A tyrosine on a helix, with leucines, a phenylalanine and an isoleucine for company, marks the site that a nanobody was modelled against here. The target is a DUF4440 domain-containing protein from Actinomycetes, or possibly one domain of it. Every structure and every verdict on binding below was computed, with nothing measured.

Target sequence: MPGTDHGIVRDVLDEWKAGIDAHDPARVAAVFTDDAVFQGLHPYTVGRDGVFAYYDGQPQGLTVTYRVEEVRRPADGVLLGYGRADFTRADGTMIPLMLGVVVIHTGDGWRIQQYQVSAVPS

Starting nanobody: EVQLQASGGGLVQAGGSLRLSCAASGSSFTILHMAWYRQSPGKERELVAKSTALGTEYADSVKGRFTISNDAAKNTVDLQMNSLKPEDTAVYYCNAVVLDRSGRRNVFADVWGQGTQVTVSS

Backbone model:
């Protein structure tokens, strides 16, 4: 169900966004699996402690908006999400990024197992 | 095994400027964040400025006067201090949060440089 799959990815990213906007790195890390490969704007980490460290270190007032452009279901319980993530600093300047995620169904619900950003192509 | 070397402190008259520099050296580490802290006699160490992948953060008391910048090619973080006041007199410390994944696990460390004295005379 394409609409349901889009909704699942959006629900996961809404929780990720909520943690970032609140500067709550534990809440952000909980959106990920305990083995997640995470690559923000630093070299990658594995596991929730890497996600925590990345967002814990970010400046106060950072917020994010996102737009999901594509969703794929390569297998039952596995979704690929792709789109934009625009981070806005407290001073209003914006960092536009492309975002790719792999979201898997666990016993505890849907979680991000892989997260990667890249520069927006010009 | 990351080491931080701070330099650039000294004595300056009120209204003057100084530039502090912090150079990181070592191997097998990625620097996640770099920051400057300061400590005046009888006070706790306080954040002055922090540089992260997603922005910078400044203490309210230094906004508009101090600028943090980093040079990834040189592994340095500088603090340009303008319009100095006697209240800025302190020992300044550079700090980095680093990641080592050479053993394929996240190993985080909070690394501190030697302090450098800044004295602002009236």
């Amino acid at each position: 169900m394409p609409g349901t799959d889009h909704g699942i990815v959006r629900d996961v990213l809404d929780e990720w966004k909520a943690g970032i906007d609140a500067h709550d790195p534990a809440r952000v890390a909980a959106v990920f699996t305990d083995d997640a490969v995470f690559q923000g704007l630093h070299p990658y980490t594995v596991g929730r402690d890497g996600v925590f460290a990345y967002y814990d270190g970010q400046p106060q007032g950072l917020t994010v908006t996102y737009r999901v452009e594509e969703v794929r279901r390569p297998a039952d319980g596995v979704l690929l999400g792709y789109g934009r993530a625009d981070f806005t600093r407290a001073d209003g300047t914006m960092i536009p990024l492309m975002l790719g995620v792999v979201v898997i169904h666990t016993g505890d619900g849907w979680r991000i197992q892989q997260y990667q950003v890249s520069a927006v192509p010009s | 095994e990351v080491q931080l070397q701070a330099s650039g402190g000294g004595l300056v008259q009120a209204g003057g400027s100084l530039r502090l520099s912090c150079a990181a050296s070592g191997s097998s580490f990625t620097i996640l964040h770099m920051a400057w802290y300061r400590q005046s006699p009888g006070k706790e160490r306080e954040l002055v400025a922090k540089s992260t992948a997603l922005g910078t953060e400044y203490a309210d008391s230094v906004k508009g006067r101090f600028t943090i910048s980093n040079d990834a090619a040189k592994n340095t973080v500088d603090l340009q201090m303008n319009s100095l006041k006697p209240e800025d007199t302190a020992v300044y410390y550079c700090n980095a949060v680093v990641l080592d994944r050479s053993g394929r696990r996240n190993v985080f460390a909070d690394v501190w440089g030697q302090g450098t004295q800044v004295t602002v005379s009236s």

Numbering runs sequentially along each chain, without an antibody scheme. Swaps were always made in the nanobody, on the template, meaning the best design so far.

At the start, the binder's CDR2 placed Leu54 among target Leu41, Tyr54, Gln58, Leu62, Phe87 and Ile95. CDR1 lay against target His42, Pro43 and Gly57, while CDR3 ran from target Tyr44 to Ala53.

## Variant 1: all three loops

His33 to Pro, Thr52 to Ile, Ala53 to Ser and Asn106 to Leu sent computed binding sharply down. No reliable complex emerged. Thr52 had hydrogen-bonded to target Gln58, and Asn106 to target Asp49 and the Val46 backbone. Hydrocarbon side chains cannot make those bonds, and proline may also have strained CDR1.

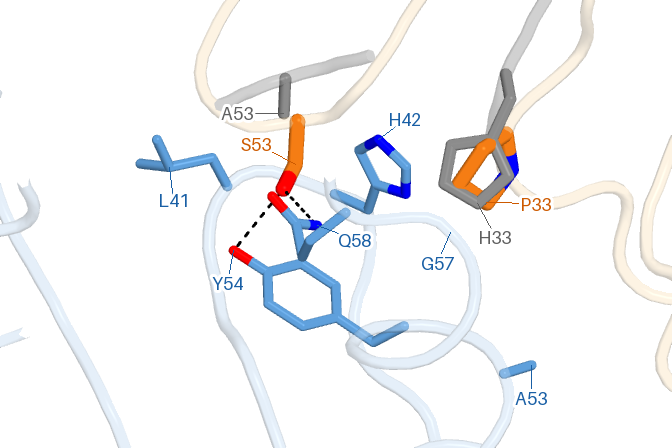
Ala53 to Ser and His33 to Pro near target Leu41, His42, Tyr54 and Gly57, with old side chains gray, new ones orange and target residues blue. In every panel, a dashed line is a polar contact in that particular model; the description keeps to bonds found in a majority of the models.

## Variant 2: positions 32, 54 and 56

With Leu32 to Val, Leu54 to Ile and Thr56 to Leu, the design badly underperformed in silico. Its placement was uncertain. Leu32 had rested on target His42, and Leu54 had filled the hydrophobic pocket by target Tyr54. Both replacements branch closer to the backbone, so shape may matter as well as greasiness.

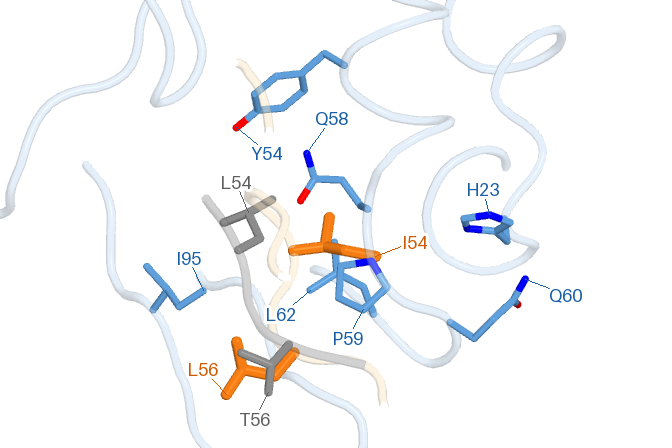
Leu54 to Ile and Thr56 to Leu, overlaid on the template's pose near target Tyr54, Pro59 and Leu62.

## Variant 3: positions 28 and 57

Ser28 to Ile and Glu57 to Asp came out ahead in the prediction, and both entered the template. Neither residue at 28 held a lasting contact. Glu57 had only grazed target Pro59 and Gln60, whereas Asp57 lay against Pro59 and hydrogen-bonded to the Gln60 backbone. The shorter acid plausibly sat better against that loop.

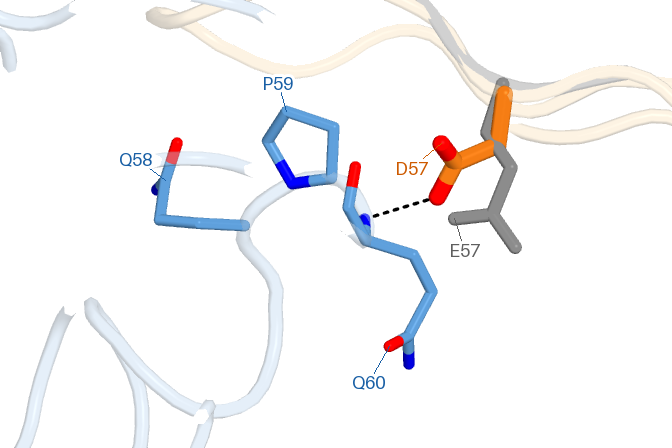
Glu57 to Asp beside target Gln58, Pro59 and Gln60.

## Variant 4: positions 30 and 52 to 54

Thr30 to Asn, Thr52 to Ile, Ala53 to Ser and Leu54 to Arg were together predicted to bind far worse. The model found no dependable pose. Arginine in the leucine's pocket would bury a charge among largely nonpolar side chains, a likely cost, though the other swaps cannot be cleared.

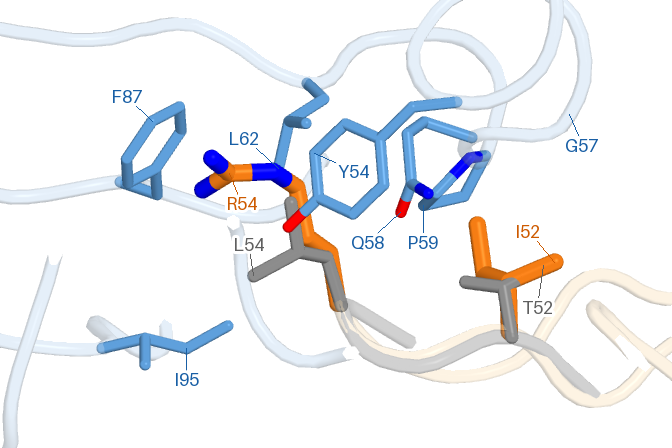
Leu54 to Arg and Thr52 to Ile, overlaid on the template's pose near target Tyr54, Gln58 and Phe87.

## Variant 5: positions 52, 100 and 106

A variant combining Thr52 to Gly, Asp100 to Glu and Asn106 to Gln outperformed the template in silico and replaced it. Gln106 gave up the bond to target Asp49 but bonded to the backbones of both Tyr44 and Val46, a reach its extra carbon probably allowed.

Gly52 lost threonine's bond to target Gln58, perhaps letting CDR2 resettle. Binder Lys50 moved its backbone partner from target Gly57 to Asp56, and binder Ala53 shifted from target Leu41 onto Tyr54. Position 100 stayed out of steady contact.

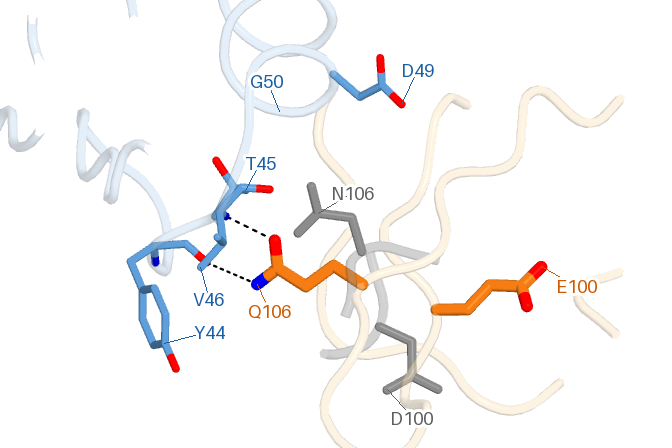
Asn106 to Gln and Asp100 to Glu, with target Tyr44, Thr45, Val46 and Asp49.

## Variant 6: CDR2 and CDR3

Computed binding fell steeply after Ala53 to Thr, Thr56 to Asp, Val97 to Leu and Phe108 to Leu. Thr53 actually added hydrogen bonds to target Tyr54 and Gln58, and Leu97 reached target Ala53. Leu108 kept target Asp49 but left Thr45 and Gly50. With gains as well as losses, the contacts do not explain the drop.

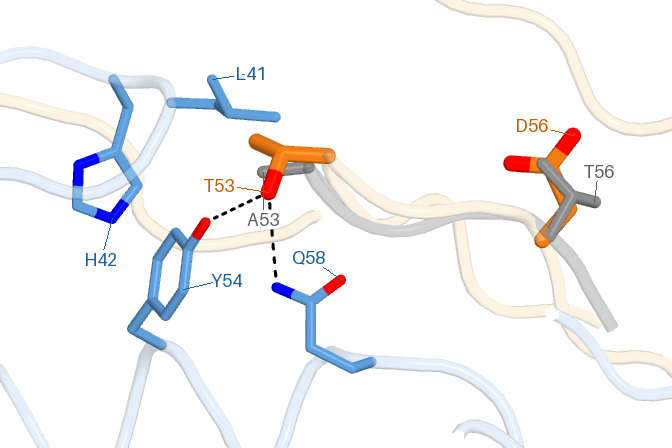
Ala53 to Thr and Thr56 to Asp, with target Leu41, His42, Tyr54 and Gln58.

## Variant 7: position 30 and CDR3

Thr30 to Ser, Leu99 to Val, Arg101 to Phe and Phe108 to Val raised computed binding, and all four were carried forward. Ser30 stayed on target Pro43, Val99 and Phe101 merely brushed the target, and Val108 retained only target Asp49. Binder Ala53 regained target Leu41. Smaller side chains may have eased the fit, but no single swap can be credited.

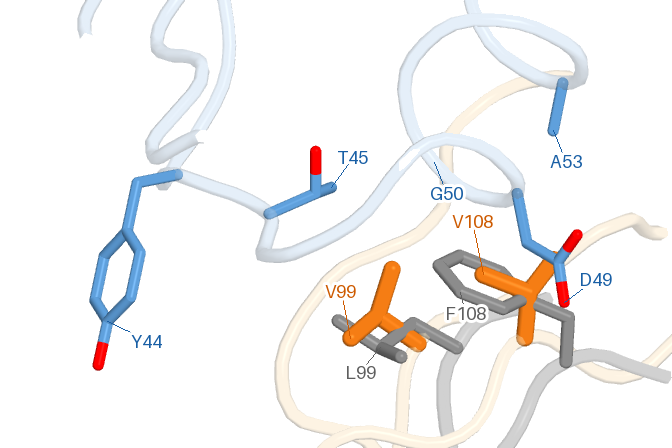
Phe108 to Val and Leu99 to Val near target Tyr44, Thr45 and Asp49.

## Variant 8: positions 56, 57 and 101

The combination of Thr56 to Gly, Asp57 to Arg and Phe101 to His finished far behind in the prediction. Arg57 still touched target Gln60 but lost its backbone bond and the Pro59 contact. A backbone NH needs an acceptor, which aspartate offers and arginine's side chain does not. The other two positions had little contact to lose.

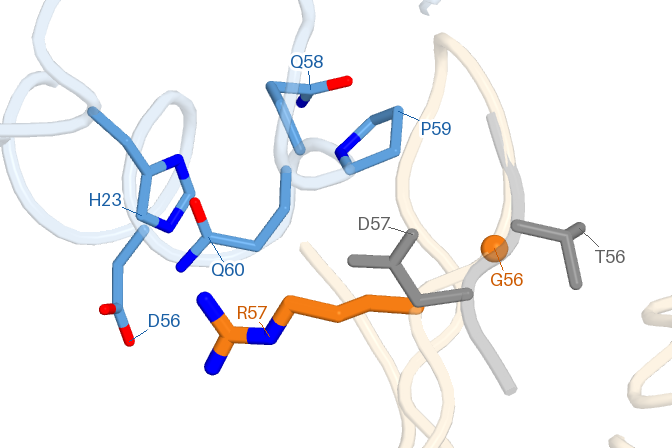
Asp57 to Arg and Thr56 to Gly near target Gln58, Pro59 and Gln60.

## Variant 9: positions 30 and 54

Ser30 to Val with Leu54 to Glu was predicted to bind much worse. The nanobody could not be placed with confidence. In the template, Leu54 nestled against target Tyr54, Tyr55, Leu62 and Phe87, where a carboxylate would probably shed its water for little return.

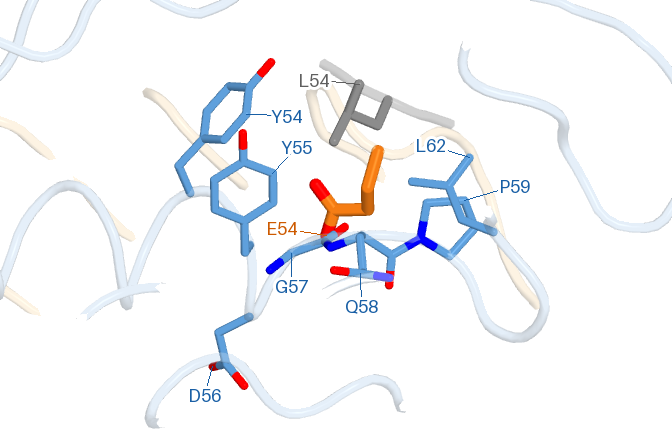
Leu54 to Glu, overlaid on the template's pose near target Tyr54, Tyr55 and Leu62.

## Variant 10: positions 33, 53 and 106

His33 to Ile, Ala53 to Val and Gln106 to Phe underperformed by a wide margin in silico. Ile33 lost histidine's bond to the target Ala53 backbone, and Phe106 traded two backbone bonds for contact with target Tyr44. Val53 kept its neighbours, but binder Leu54 slipped off target Phe87. Nonpolar contact apparently made a poor substitute for hydrogen bonds.

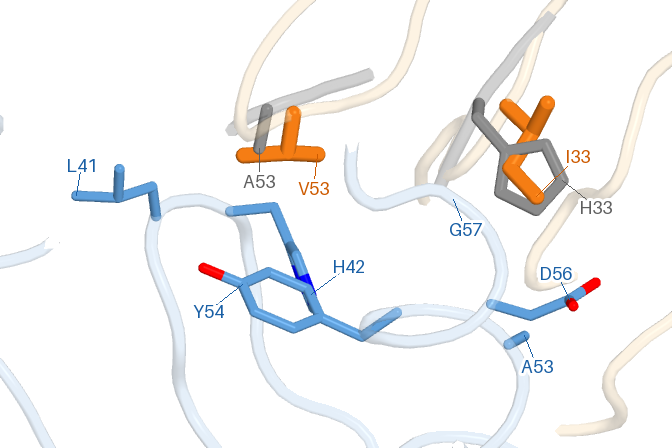
His33 to Ile and Ala53 to Val near target Leu41, Ala53, Tyr54 and Gly57.

## Variant 11: positions 32, 54 and 106

After Leu32 to Asn, Leu54 to Arg and Gln106 to Met, computed binding dropped heavily. No convincing pose remained. The swaps plausibly mismatched the chemistry in both directions: polar groups replaced two packed leucines, while methionine removed the amide that had bonded to target Tyr44 and Val46.

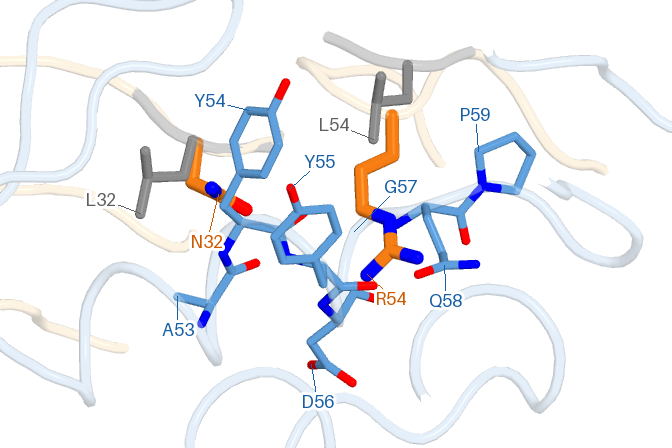
Leu54 to Arg and Leu32 to Asn, overlaid on the template's pose near target Ala53, Tyr54 and Tyr55.

## Variant 12: positions 30 and 52

Ser30 to Asp and Gly52 to Leu left the design well behind in the prediction. Asp30 gained a bond to target His42, and Leu52 covered target Gly57, Gln58 and Pro59. However, binder Lys50 lost its bond to target Asp56, and Leu54 lost target Tyr55 and its backbone bond to Arg89, moving toward Leu41 and Gln58. Bulk at 52 may have displaced CDR2.

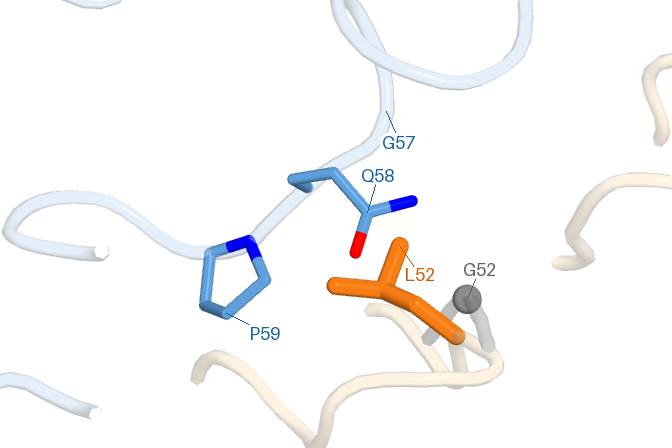
Gly52 to Leu beside target Gly57, Gln58 and Pro59.

## Variant 13: positions 57 and 106

Pairing Asp57 to Glu with Gln106 to Ile cut computed binding severely. The modelled complex was unreliable. Glu57 had been compatible with a pose in the starting design, so suspicion falls more on Ile106, whose side chain cannot bond to the target backbone at Tyr44 and Val46.

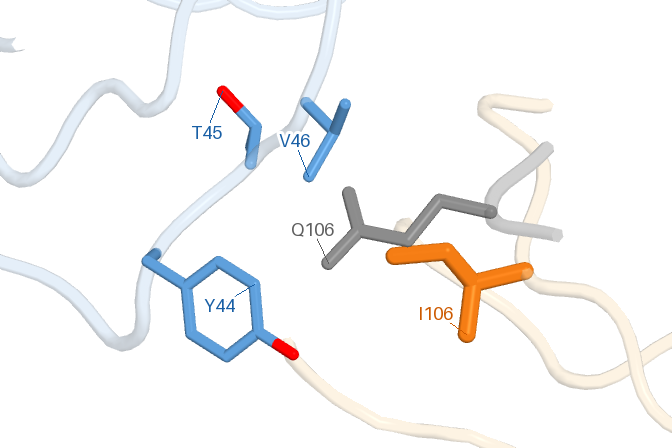
Gln106 to Ile, overlaid on the template's pose near target Tyr44, Thr45 and Val46.

## Variant 14: positions 30, 33, 54 and 106

Ser30 to Thr, His33 to Arg, Leu54 to Asn and Gln106 to Gly gave a design predicted to bind far more weakly. It had no trustworthy pose. Asparagine is near leucine in size but polar, and so probably unsuited to the pocket. The bonding side chains at 33 and 106 were replaced too, spreading the blame.

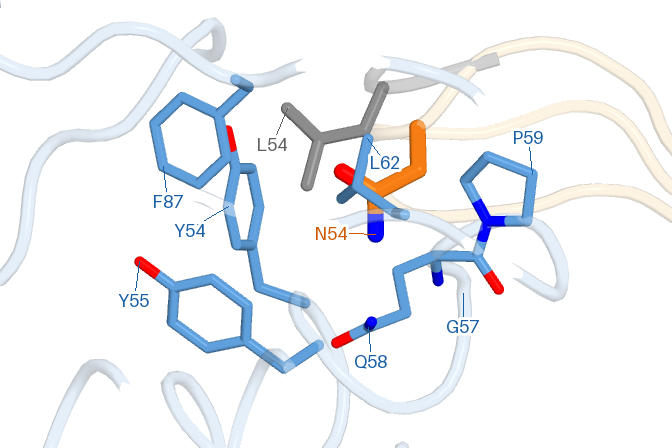
Leu54 to Asn, overlaid on the template's pose near target Tyr54, Tyr55, Leu62 and Phe87.

## Variant 15: positions 30, 32 and 50

With Ser30 to Asn, Leu32 to Lys and Lys50 to Thr, the variant strongly underperformed in silico. Lys32 made hydrogen bonds with target His42 and Pro43, but Asn30 drifted off Pro43. Thr50, probably too short, lost target Asp56 and Gly57. Binder His33 also lost its bond to target Ala53, suggesting a looser hold on that helix.

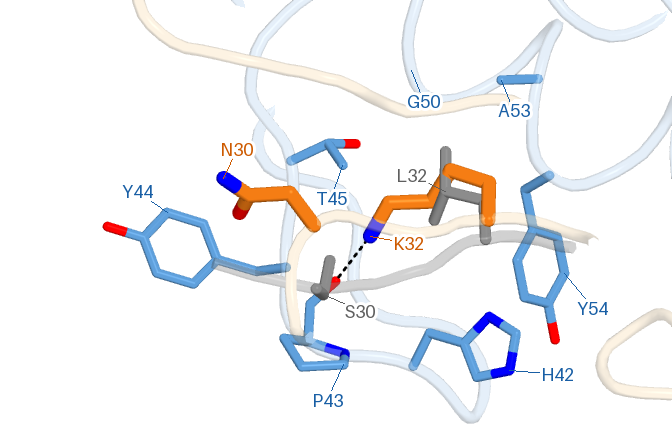
Leu32 to Lys and Ser30 to Asn near target His42, Pro43, Thr45 and Ala53.

## Variant 16: positions 30, 97 and 108

Ser30 to Thr, Val97 to Ile and Val108 to Phe came out far behind in the prediction. Thr30 and Ile97 touched what their predecessors had, and Phe108 added target Thr45 and Gly50. Yet binder Phe29 left target Pro43 and Tyr44, and Gln106 lost its bond to Tyr44. The added bulk may have pushed the nanobody off this loop.

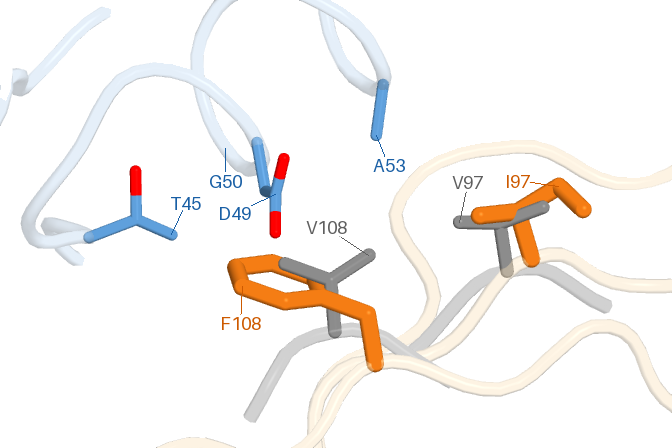
Val108 to Phe and Val97 to Ile near target Thr45, Asp49, Gly50 and Ala53.

## Variant 17: positions 30, 57, 106 and 108

Ser30 to Thr, Asp57 to Glu, Gln106 to Asn and Val108 to Phe, all returns to starting residues, lowered computed binding greatly. Glu57 matched aspartate's contacts, so length alone does not decide that bond. Asn106 bonded to target Asp49 and Val46 but missed Tyr44, while Phe108 spread onto target Gly50 and Ala53. Binder Phe29 again lost its contacts, and His33 its hydrogen bond, hinting that Thr30 or Phe108 unsettled CDR1.

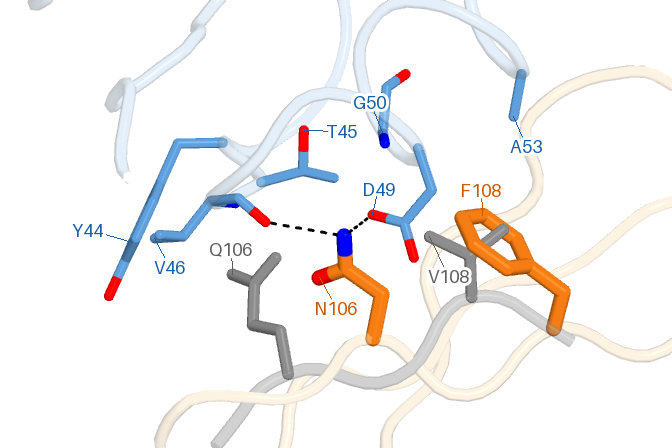
Gln106 to Asn and Val108 to Phe near target Tyr44, Val46, Asp49 and Gly50.

## What the target wants

Variant 7, which also carried the swaps of variants 3 and 5, was the best overall. It was predicted to bind far better than the start, with a confidently modelled interface.

Final nanobody: EVQLQASGGGLVQAGGSLRLSCAASGSIFSILHMAWYRQSPGKERELVAKSGALGTDYADSVKGRFTISNDAAKNTVDLQMNSLKPEDTAVYYCNAVVVEFSGRRQVVADVWGQGTQVTVSS

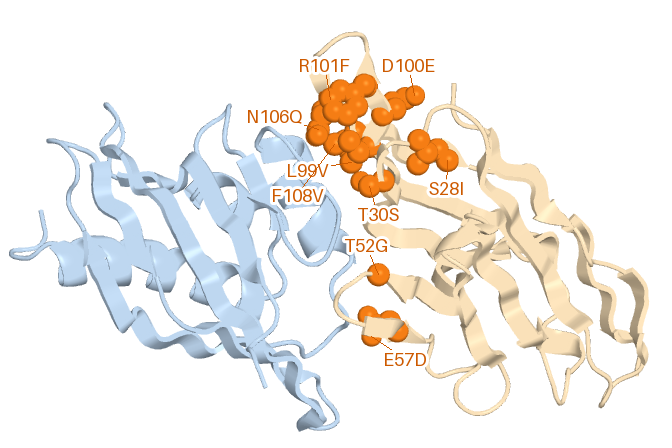
The final complex, with the target pale blue, the binder pale orange and side chains that differ from the start as orange spheres.

Because swaps came in groups, these preferences are inferences. The predictions favor leucine at binder position 54, against target Tyr54, Tyr55, Leu62 and Phe87. Every variant that replaced it, even with isoleucine, lacked a reliable pose. Beside it, they favor small residues, Gly52 and Ala53.

Around that core, they favor polar side chains that reach the target's backbone: binder His33 to target Ala53, Lys50 to Asp56, Asp57 to Gln60, and Gln106 to Tyr44 and Val46. Binder Phe29, Ser30 and Leu32 cover the target loop from His42 to Thr45, and a compact Val108 suffices against target Asp49.

The predictions disfavor charged or polar residues at binder positions 32 and 54, nonpolar ones at 33 and 106, arginine at 57, and extra bulk at 52, 53 and 108. New contacts at a swapped residue were a poor guide when established ones disappeared elsewhere.